Client: The target is an SMI1/KNR4 family protein from Sandarakinorhabdus limnophila: MAESELESTEGRLETRLPAEYREAVLQFGLPRPTSALLEAIVDQELRLRDVSDFLSPSEIVSVTEDWRELVLPEQFVAFATDCMGNLFCFPKNSEASDELPVYYFNHDSGAVDKIASTSSQWIDEFCSVTPN

The starting nanobody, numbered sequentially along its chain, is: EVQLVESGGGLVQPGGSLRLSCAASGRTGAILYIGWFRQAPGQEREFVALIRWIGSGTDYSDSAKGRFTISRDNAKNTVYLQMNSLKPEDTGVYFCAARSAGRSEFDYWGQGTQVTVSS

Co-folded model of the target and the binder:
């Protein structure tokens, strides 16, 4: 994933992704959601959601724009999904920011839950899960 | 709106193989799943296989397990169904279908491609 692709995504959606998320994606990659990782989340009764995939820059655009025409409120930008098709989102943000809260959008009910106060909190919790 | 176009059907002998393709276009970012269904004359449509549009995850009917493989080429917005060890019972029209966000059922369907398995 190249920085220019993320910049194009941000320009298209008129938003800024949080700096820690950008760094994680560009430099290190986020941990892959393996079945062992997901089993550890369930076994340890963690409050994390079952992230199944992180969206590519083009998927961030297409999912966010296409879902906004159906069910997703305009203030959200999708960045990941779970195995049920629900979305992990940042709020739309016009200012450069190191941190944004993380929301979980349920496409069946329309419910929006804040699942982390900051993107770094969410990333740290996700990365700290130890597969069995 | 999503458009789905199937291709790759044809006549094949028992034990043979075919690969079906389903090309998706339009608002494909709203798709959750792409699936294959089939219908023999006088029969109801039956589920064959499905795949998540983003990420990994597949499911198969009992009759498809071990013989059919569903896959996706992200660059081409295309889903494939590799059908091996074909039997006369696999004969029918194969439909590609998509389930969109916020829907409880598959809401977009292709026109279908004929598969005929006979000697």
């Amino acid at each position: 994933m190249a920085e220019s692709e993320l910049e194009s995504t941000e320009g298209r959606l008129e938003t800024r992704l949080p700096a820690e998320y950008r760094e994680a994606v560009l430099q290190f990659g986020l941990p892959r959601p393996t079945s062992a990782l997901l089993e550890a989340i369930v076994d340890q009764e963690l409050r994390l959601r079952d992230v199944s995939d992180f969206l590519s820059p083009s998927e961030i655009v297409s999912v966010t724009e296409d879902w906004r025409e159906l069910v997703l409120p305009e203030q959200f930008v999708a960045f990941a999904t779970d195995c049920m098709g629900n979305l992990f989102c940042f709020p739309k943000n016009s200012e450069a920011s190191d941190e944004l809260p993380v929301y979980y959008f349920n496409h069946d009910s329309g419910a929006v839950d804040k699942i982390a106060s900051t993107s770094s909190q969410w990333i740290d919790e996700f990365c700290s899960v130890t597969p069995n | 709106e999503v458009q789905l176009v199937e291709s790759g059907g044809g006549l094949v002998q028992p034990g043979g193989s075919l690969r079906l393709s389903c090309a998706a276009s339009g608002r494909t970012g709203a798709i959750l799943y792409i699936g294959w269904f089939r219908q023999a004359p006088g029969q109801e449509r039956e589920f064959v296989a499905l795949i998540r549009w983003i990420g990994s995850g597949t499911d198969y009917s009992d009759s498809a397990k071990g013989r059919f493989t569903i896959s996706r080429d992200n660059a081409k917005n295309t889903v494939y169904l590799q059908m091996n060890s074909l039997k006369p019972e696999d004969t029918g029209v194969y439909f590609c279908a998509a389930r969109s966000a916020g829907r409880s059922e598959f809401d977009y369907w292709g026109q279908g491609t004929q598969v005929t398995v006979s000697s």

Consultant: Every structure and every effect on binding here is a computed prediction, not a measurement.

Client: How would you characterise the effect of A30->S, R52->F and I54->H on binding?

Consultant: Neutral: predicted binding is about the same. In CDR2, R52 gives up a salt bridge to target D53 and hydrogen bonds to target S52 and D82, while phenylalanine rests against target M84. H54 keeps isoleucine's contacts with target L55 and E59 and adds V63 and T81. S30 in CDR1, like alanine, only grazes the target. Gains and losses may cancel, and the starting design remains the template.

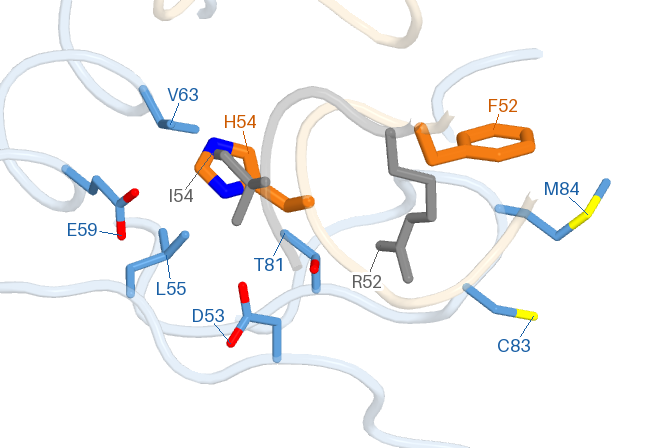
I54->H and R52->F near target D53, E59 and M84, with old side chains gray, new ones orange and target residues blue. The close-ups each come from a single predicted structure, whose polar contacts are dashed; some don't hold up in repeat predictions, and the text doesn't count them.

Client: How do A30->S, R52->N and R99->K affect affinity?

Consultant: Predicted affinity falls sharply, and no reliable complex emerges. Asparagine is probably too short and neutral to replace R52 at target D53, and the CDR3 mutation alters R99, which pairs with target D108. Their effects cannot be separated here.

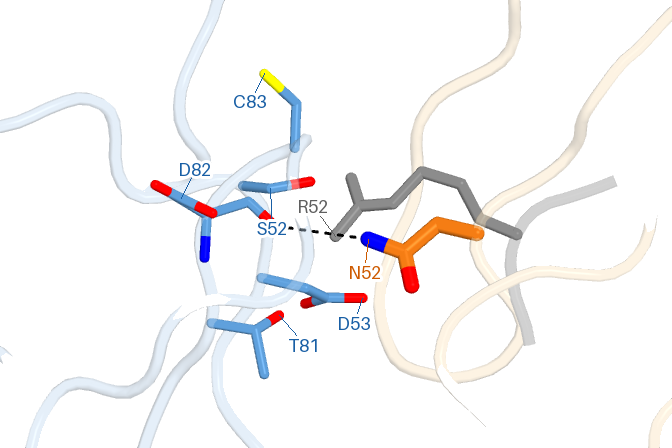
R52->N near target S52, D53 and D82.

Client: What happens when the binder carries L32->P, R52->N and G102->D?

Consultant: Binding is expected to deteriorate badly, again without a credible placement. Besides removing R52, this replaces CDR1's L32, which lies against target W67 and G85, and puts an acid at G102, whose backbone bonds to target H107. Any of these could hurt.

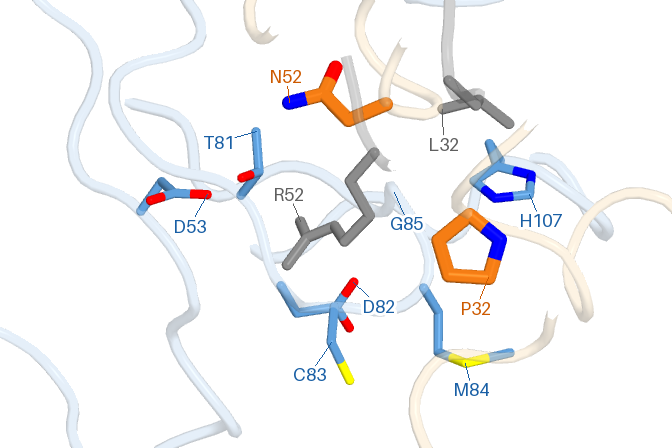
R52->N and L32->P near target D53, G85 and H107.

Client: Is combining R52->F, S100->L and A101->P harmful or helpful?

Consultant: Helpful, by prediction, so this becomes the template. F52 again trades polar bonds for target M84. In CDR3, L100 reaches target L70 where serine made no lasting contact, and P101 extends alanine's contact with target W67 to L70 and V71. Covering this hydrophobic helix face plausibly helps, though no mutation earns the credit alone.

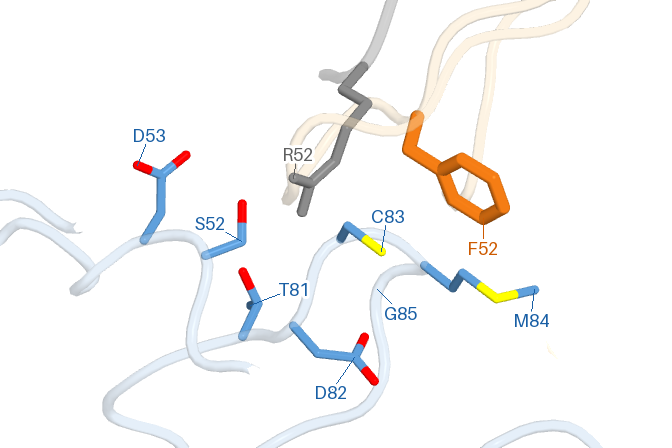
R52->F near target D53, C83 and M84.

Client: Does the F52->L variant bind more tightly than the template?

Consultant: No, it is predicted to bind less tightly. Leucine keeps target M84 and adds C83 and G85, but the backbones of binder G55 and S56 lose hydrogen bonds to target T81 and C83. The flat ring may seat CDR2 better.

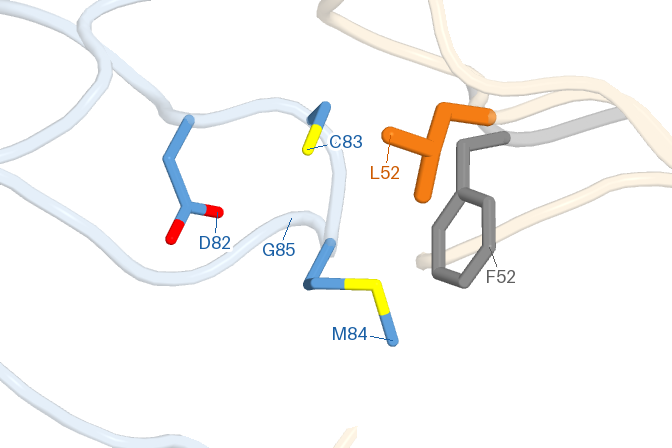
F52->L near target C83, M84 and G85.

Client: How would you characterise L32->F, F52->Y and I54->H?

Consultant: Strongly unfavourable in the prediction, which finds no dependable binding mode. A ring may crowd the place L32 fills by target W67 and H107, or tyrosine's hydroxyl may sit poorly near target M84. H54 appeared in a neutral variant, making it a weaker suspect.

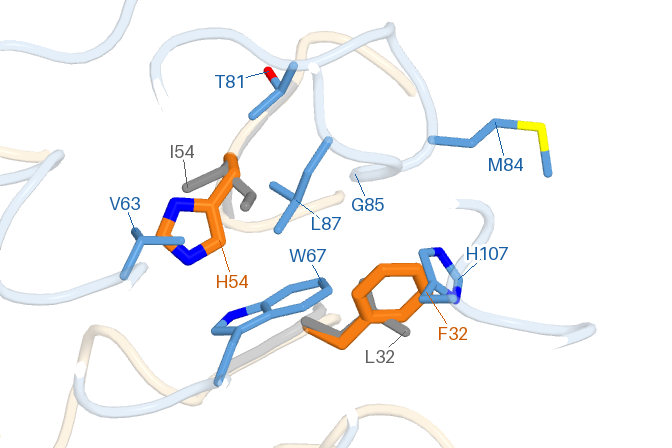
I54->H and L32->F near target V63, W67 and H107, with the variant laid onto the template's pose.

Client: What do F52->N, L100->S and P101->A do to affinity?

Consultant: Computed affinity drops steeply, and the binder's placement is uncertain. The side chains that meet target M84, L70 and V71 all shrink. This variant is simply the starting design with N52, which suggests asparagine replaces neither arginine's charge nor phenylalanine's nonpolar surface.

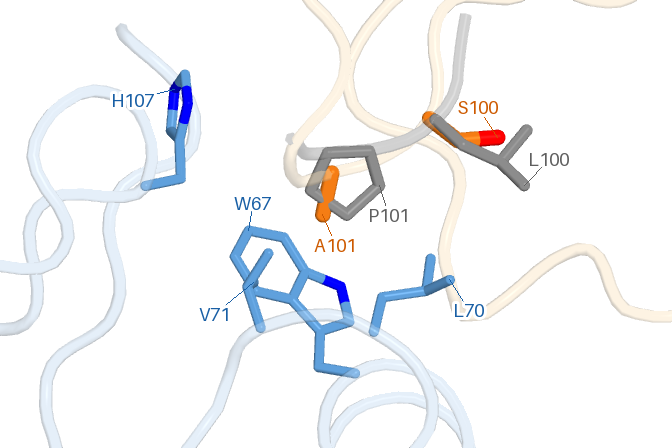
P101->A and L100->S near target W67, L70 and V71.

Client: What happens to binding with S56->G?

Consultant: It is predicted to improve, and G56 joins the template. This CDR2 serine hydrogen bonds to target S52 and, through its backbone, to C83, whereas glycine only brushes C83. Those contacts do not explain the gain. Glycine may allow an easier turn, with neighbouring binder G57 making the backbone bond to target C83.

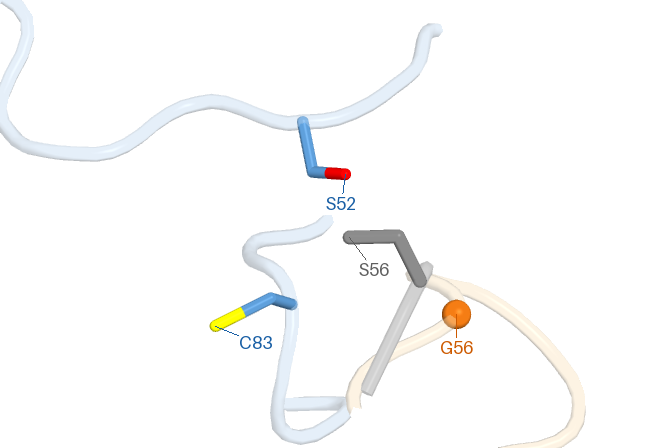
S56->G near target S52 and C83.

Client: Are L32->P, G56->R and P101->F harmful or helpful?

Consultant: Very harmful, computationally, with no convincing complex. Proline could distort CDR1 beside target W67, arginine removes the flexible glycine by target C83, and phenylalanine adds bulk against the target helix. The cause could be any or all of them.

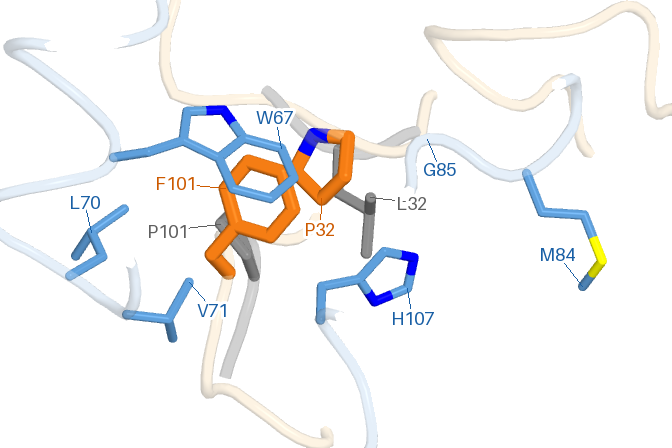
P101->F and L32->P near target W67, V71 and H107, with the variant laid onto the template's pose.

Client: Does G102->Y make the binder hold more tightly?

Consultant: No, far less tightly in the model. Glycine just skims target V71 and H107, while tyrosine leans on V71 and S109 and hydrogen bonds to the backbone of S109 and G110. These added contacts do not account for the loss; CDR3 may need glycine's small size or backbone freedom.

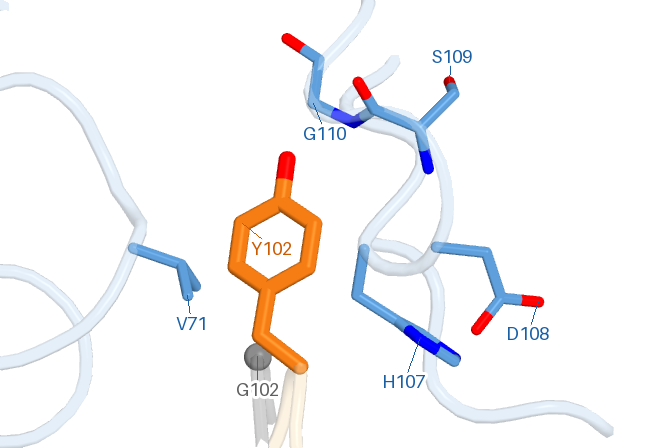
G102->Y near target V71, H107, S109 and G110.

Client: How would you characterise F52->L with G56 in place?

Consultant: Unfavourable: predicted binding suffers. Leucine again spreads from target M84 to C83 and G85, but backbone hydrogen bonds from binder A30 to target D66 and binder G57 to target C83 disappear. Both templates thus prefer phenylalanine, perhaps for how it positions the loops.

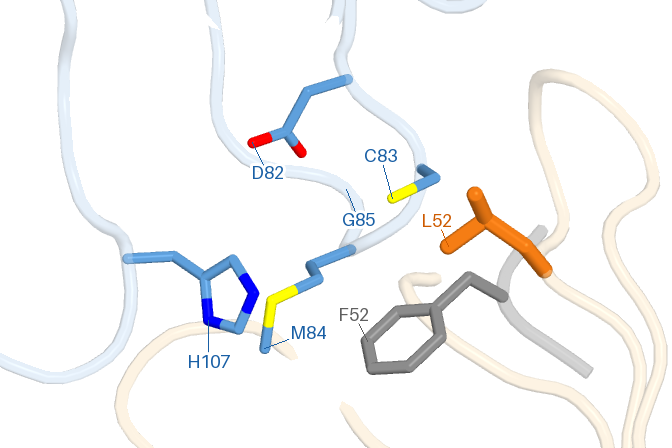
F52->L near target C83, M84 and G85.

Client: How does affinity respond to R27->Y, I54->V and G102->S?

Consultant: It is predicted to decrease greatly, with no trustworthy arrangement of the pair. Tyrosine cannot keep the salt bridges from CDR1's R27 to target D66 and E69, valine shortens the side chain touching target T81, and G102 is replaced again. Each is a plausible cost.

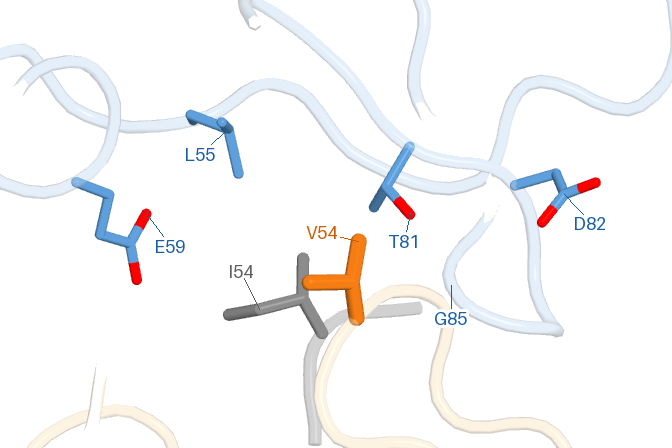
I54->V near target E59 and T81, with the variant laid onto the template's pose.

Client: What happens with R27->Q, I31->W and L32->I?

Consultant: Modelled binding deteriorates a lot. Q27 offers a hydrogen bond to target E69 in place of arginine's salt bridges. W31 loses isoleucine's light touch on target W67, while I32 retains target W67 and H107. The backbone bonds from binder A30 and G57 also go. Losing the charge may matter, but that is not isolated.

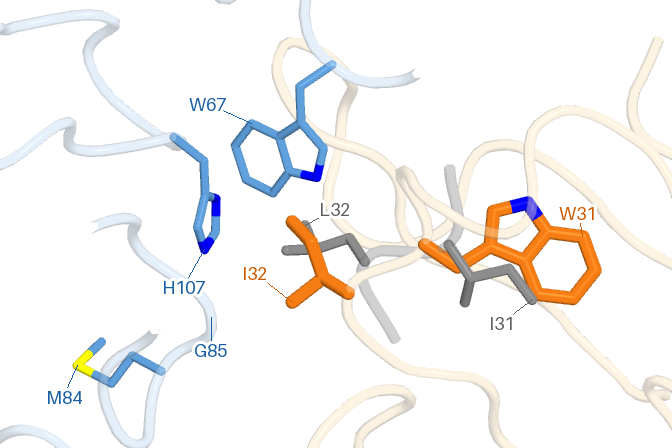
L32->I and I31->W near target W67 and H107.

Client: Do F52->N, G56->S and P101->A harm or help?

Consultant: They are predicted to do considerable harm, and the binder shifts position. N52 leaves target M84 and barely reaches L70, S56 makes no stable contact, and A101 keeps only target W67. Binder L100 also loses target L70, so leucine alone seems unable to hold CDR3 there.

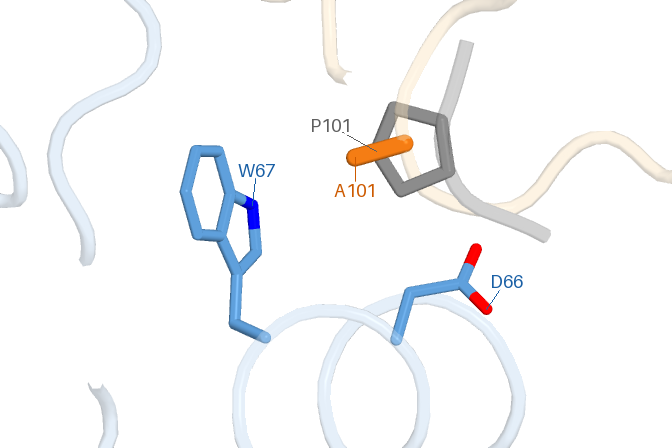
P101->A near target D66 and W67, with the template laid onto the variant's pose.

Client: Does the variant with G55->A, P101->V and G102->R bind more tightly?

Consultant: No, the prediction is much weaker binding, with no well-defined complex. G55, whose backbone bonds to target S52, gains a side chain, as does G102 by target H107, and proline's ring is lost from beside target W67. Altered loop shapes may be responsible.

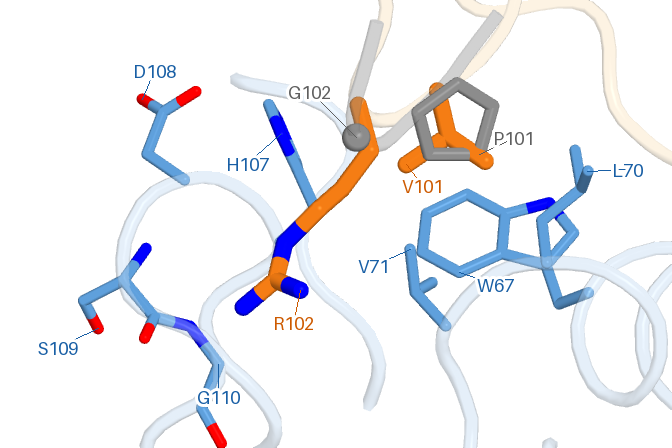
P101->V and G102->R near target W67, V71 and H107.

Client: How would you characterise R27->K, A30->S and I54->H?

Consultant: Favourable: predicted binding improves, making this the template. K27 keeps the salt bridge to target E69 and still touches D66, and S30 preserves alanine's backbone bond to target D66. H54 reaches target L55, E59 and V63 as well as isoleucine's T81, and framework R72 gains a salt bridge to target D53. Histidine's wider coverage may contribute, but S30 and H54 were also in a neutral variant, so context probably matters.

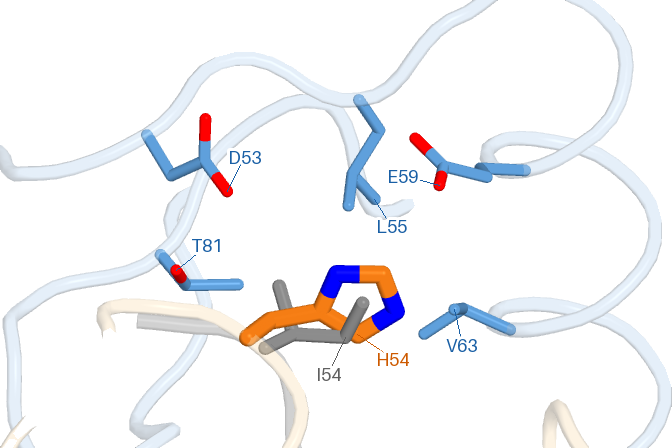
I54->H near target L55, E59, V63 and T81.

Client: What is the effect of P101->F on affinity?

Consultant: Predicted affinity plummets, and the binder has no reliable placement. Proline fits against target W67, L70 and V71 while restraining CDR3. As the only mutation here, phenylalanine shows that a hydrophobic side chain is not enough; size and backbone shape probably count too.

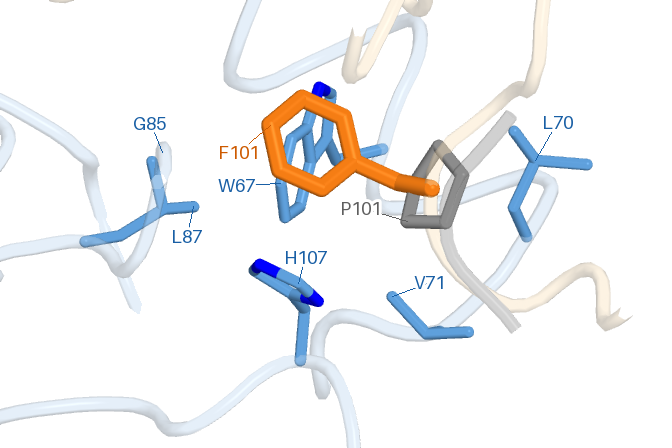
P101->F near target W67, L70 and V71, with the variant laid onto the template's pose.

Client: Which design comes out best overall?

Consultant: The one carrying R27->K, A30->S, R52->F, I54->H, S56->G, S100->L and A101->P: EVQLVESGGGLVQPGGSLRLSCAASGKTGSILYIGWFRQAPGQEREFVALIFWHGGGTDYSDSAKGRFTISRDNAKNTVYLQMNSLKPEDTGVYFCAARLPGRSEFDYWGQGTQVTVSS

It is predicted to bind far better than the starting design, though confidence in its interface is only moderate.

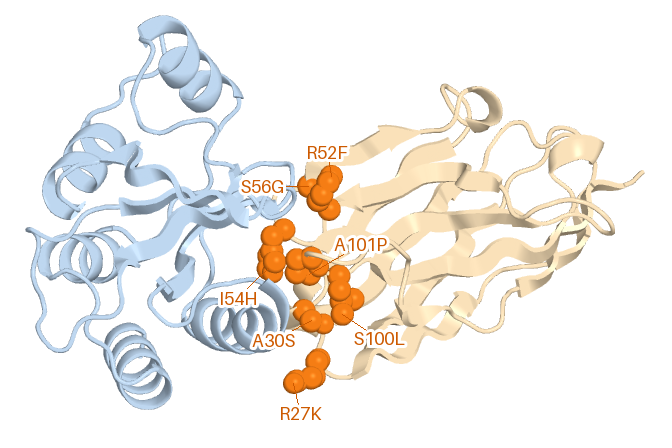
The whole final complex, with the target pale blue, the binder pale orange and side chains that differ from the start as orange spheres.

Client: What does this target want from a binder?

Consultant: The predictions favor nonpolar cover for the target helix at W67, L70 and V71, supplied by binder L32, L100 and a compact P101. Beside that patch, they favor a positive residue at binder position 27 for target E69, with the backbones of binder G29 and S30 bonding to target D66.

In CDR2, they favor F52 against target M84, H54 across target L55, E59, V63 and T81, and glycine at 56, with G57 bonding to the backbone of target C83. Framework R72 pairs with target D53, although it also lies near the like-charged target R32.

The clearest mutations to avoid are F52->L, P101->F and G102->Y, each unfavourable alone. Every variant with N52 or P32, or without G102 or a positive charge at 27, also fares badly, though mostly alongside other mutations. Extra contacts are no guarantee: the predictions appear to favor side chains that fit while preserving the shape of the loops.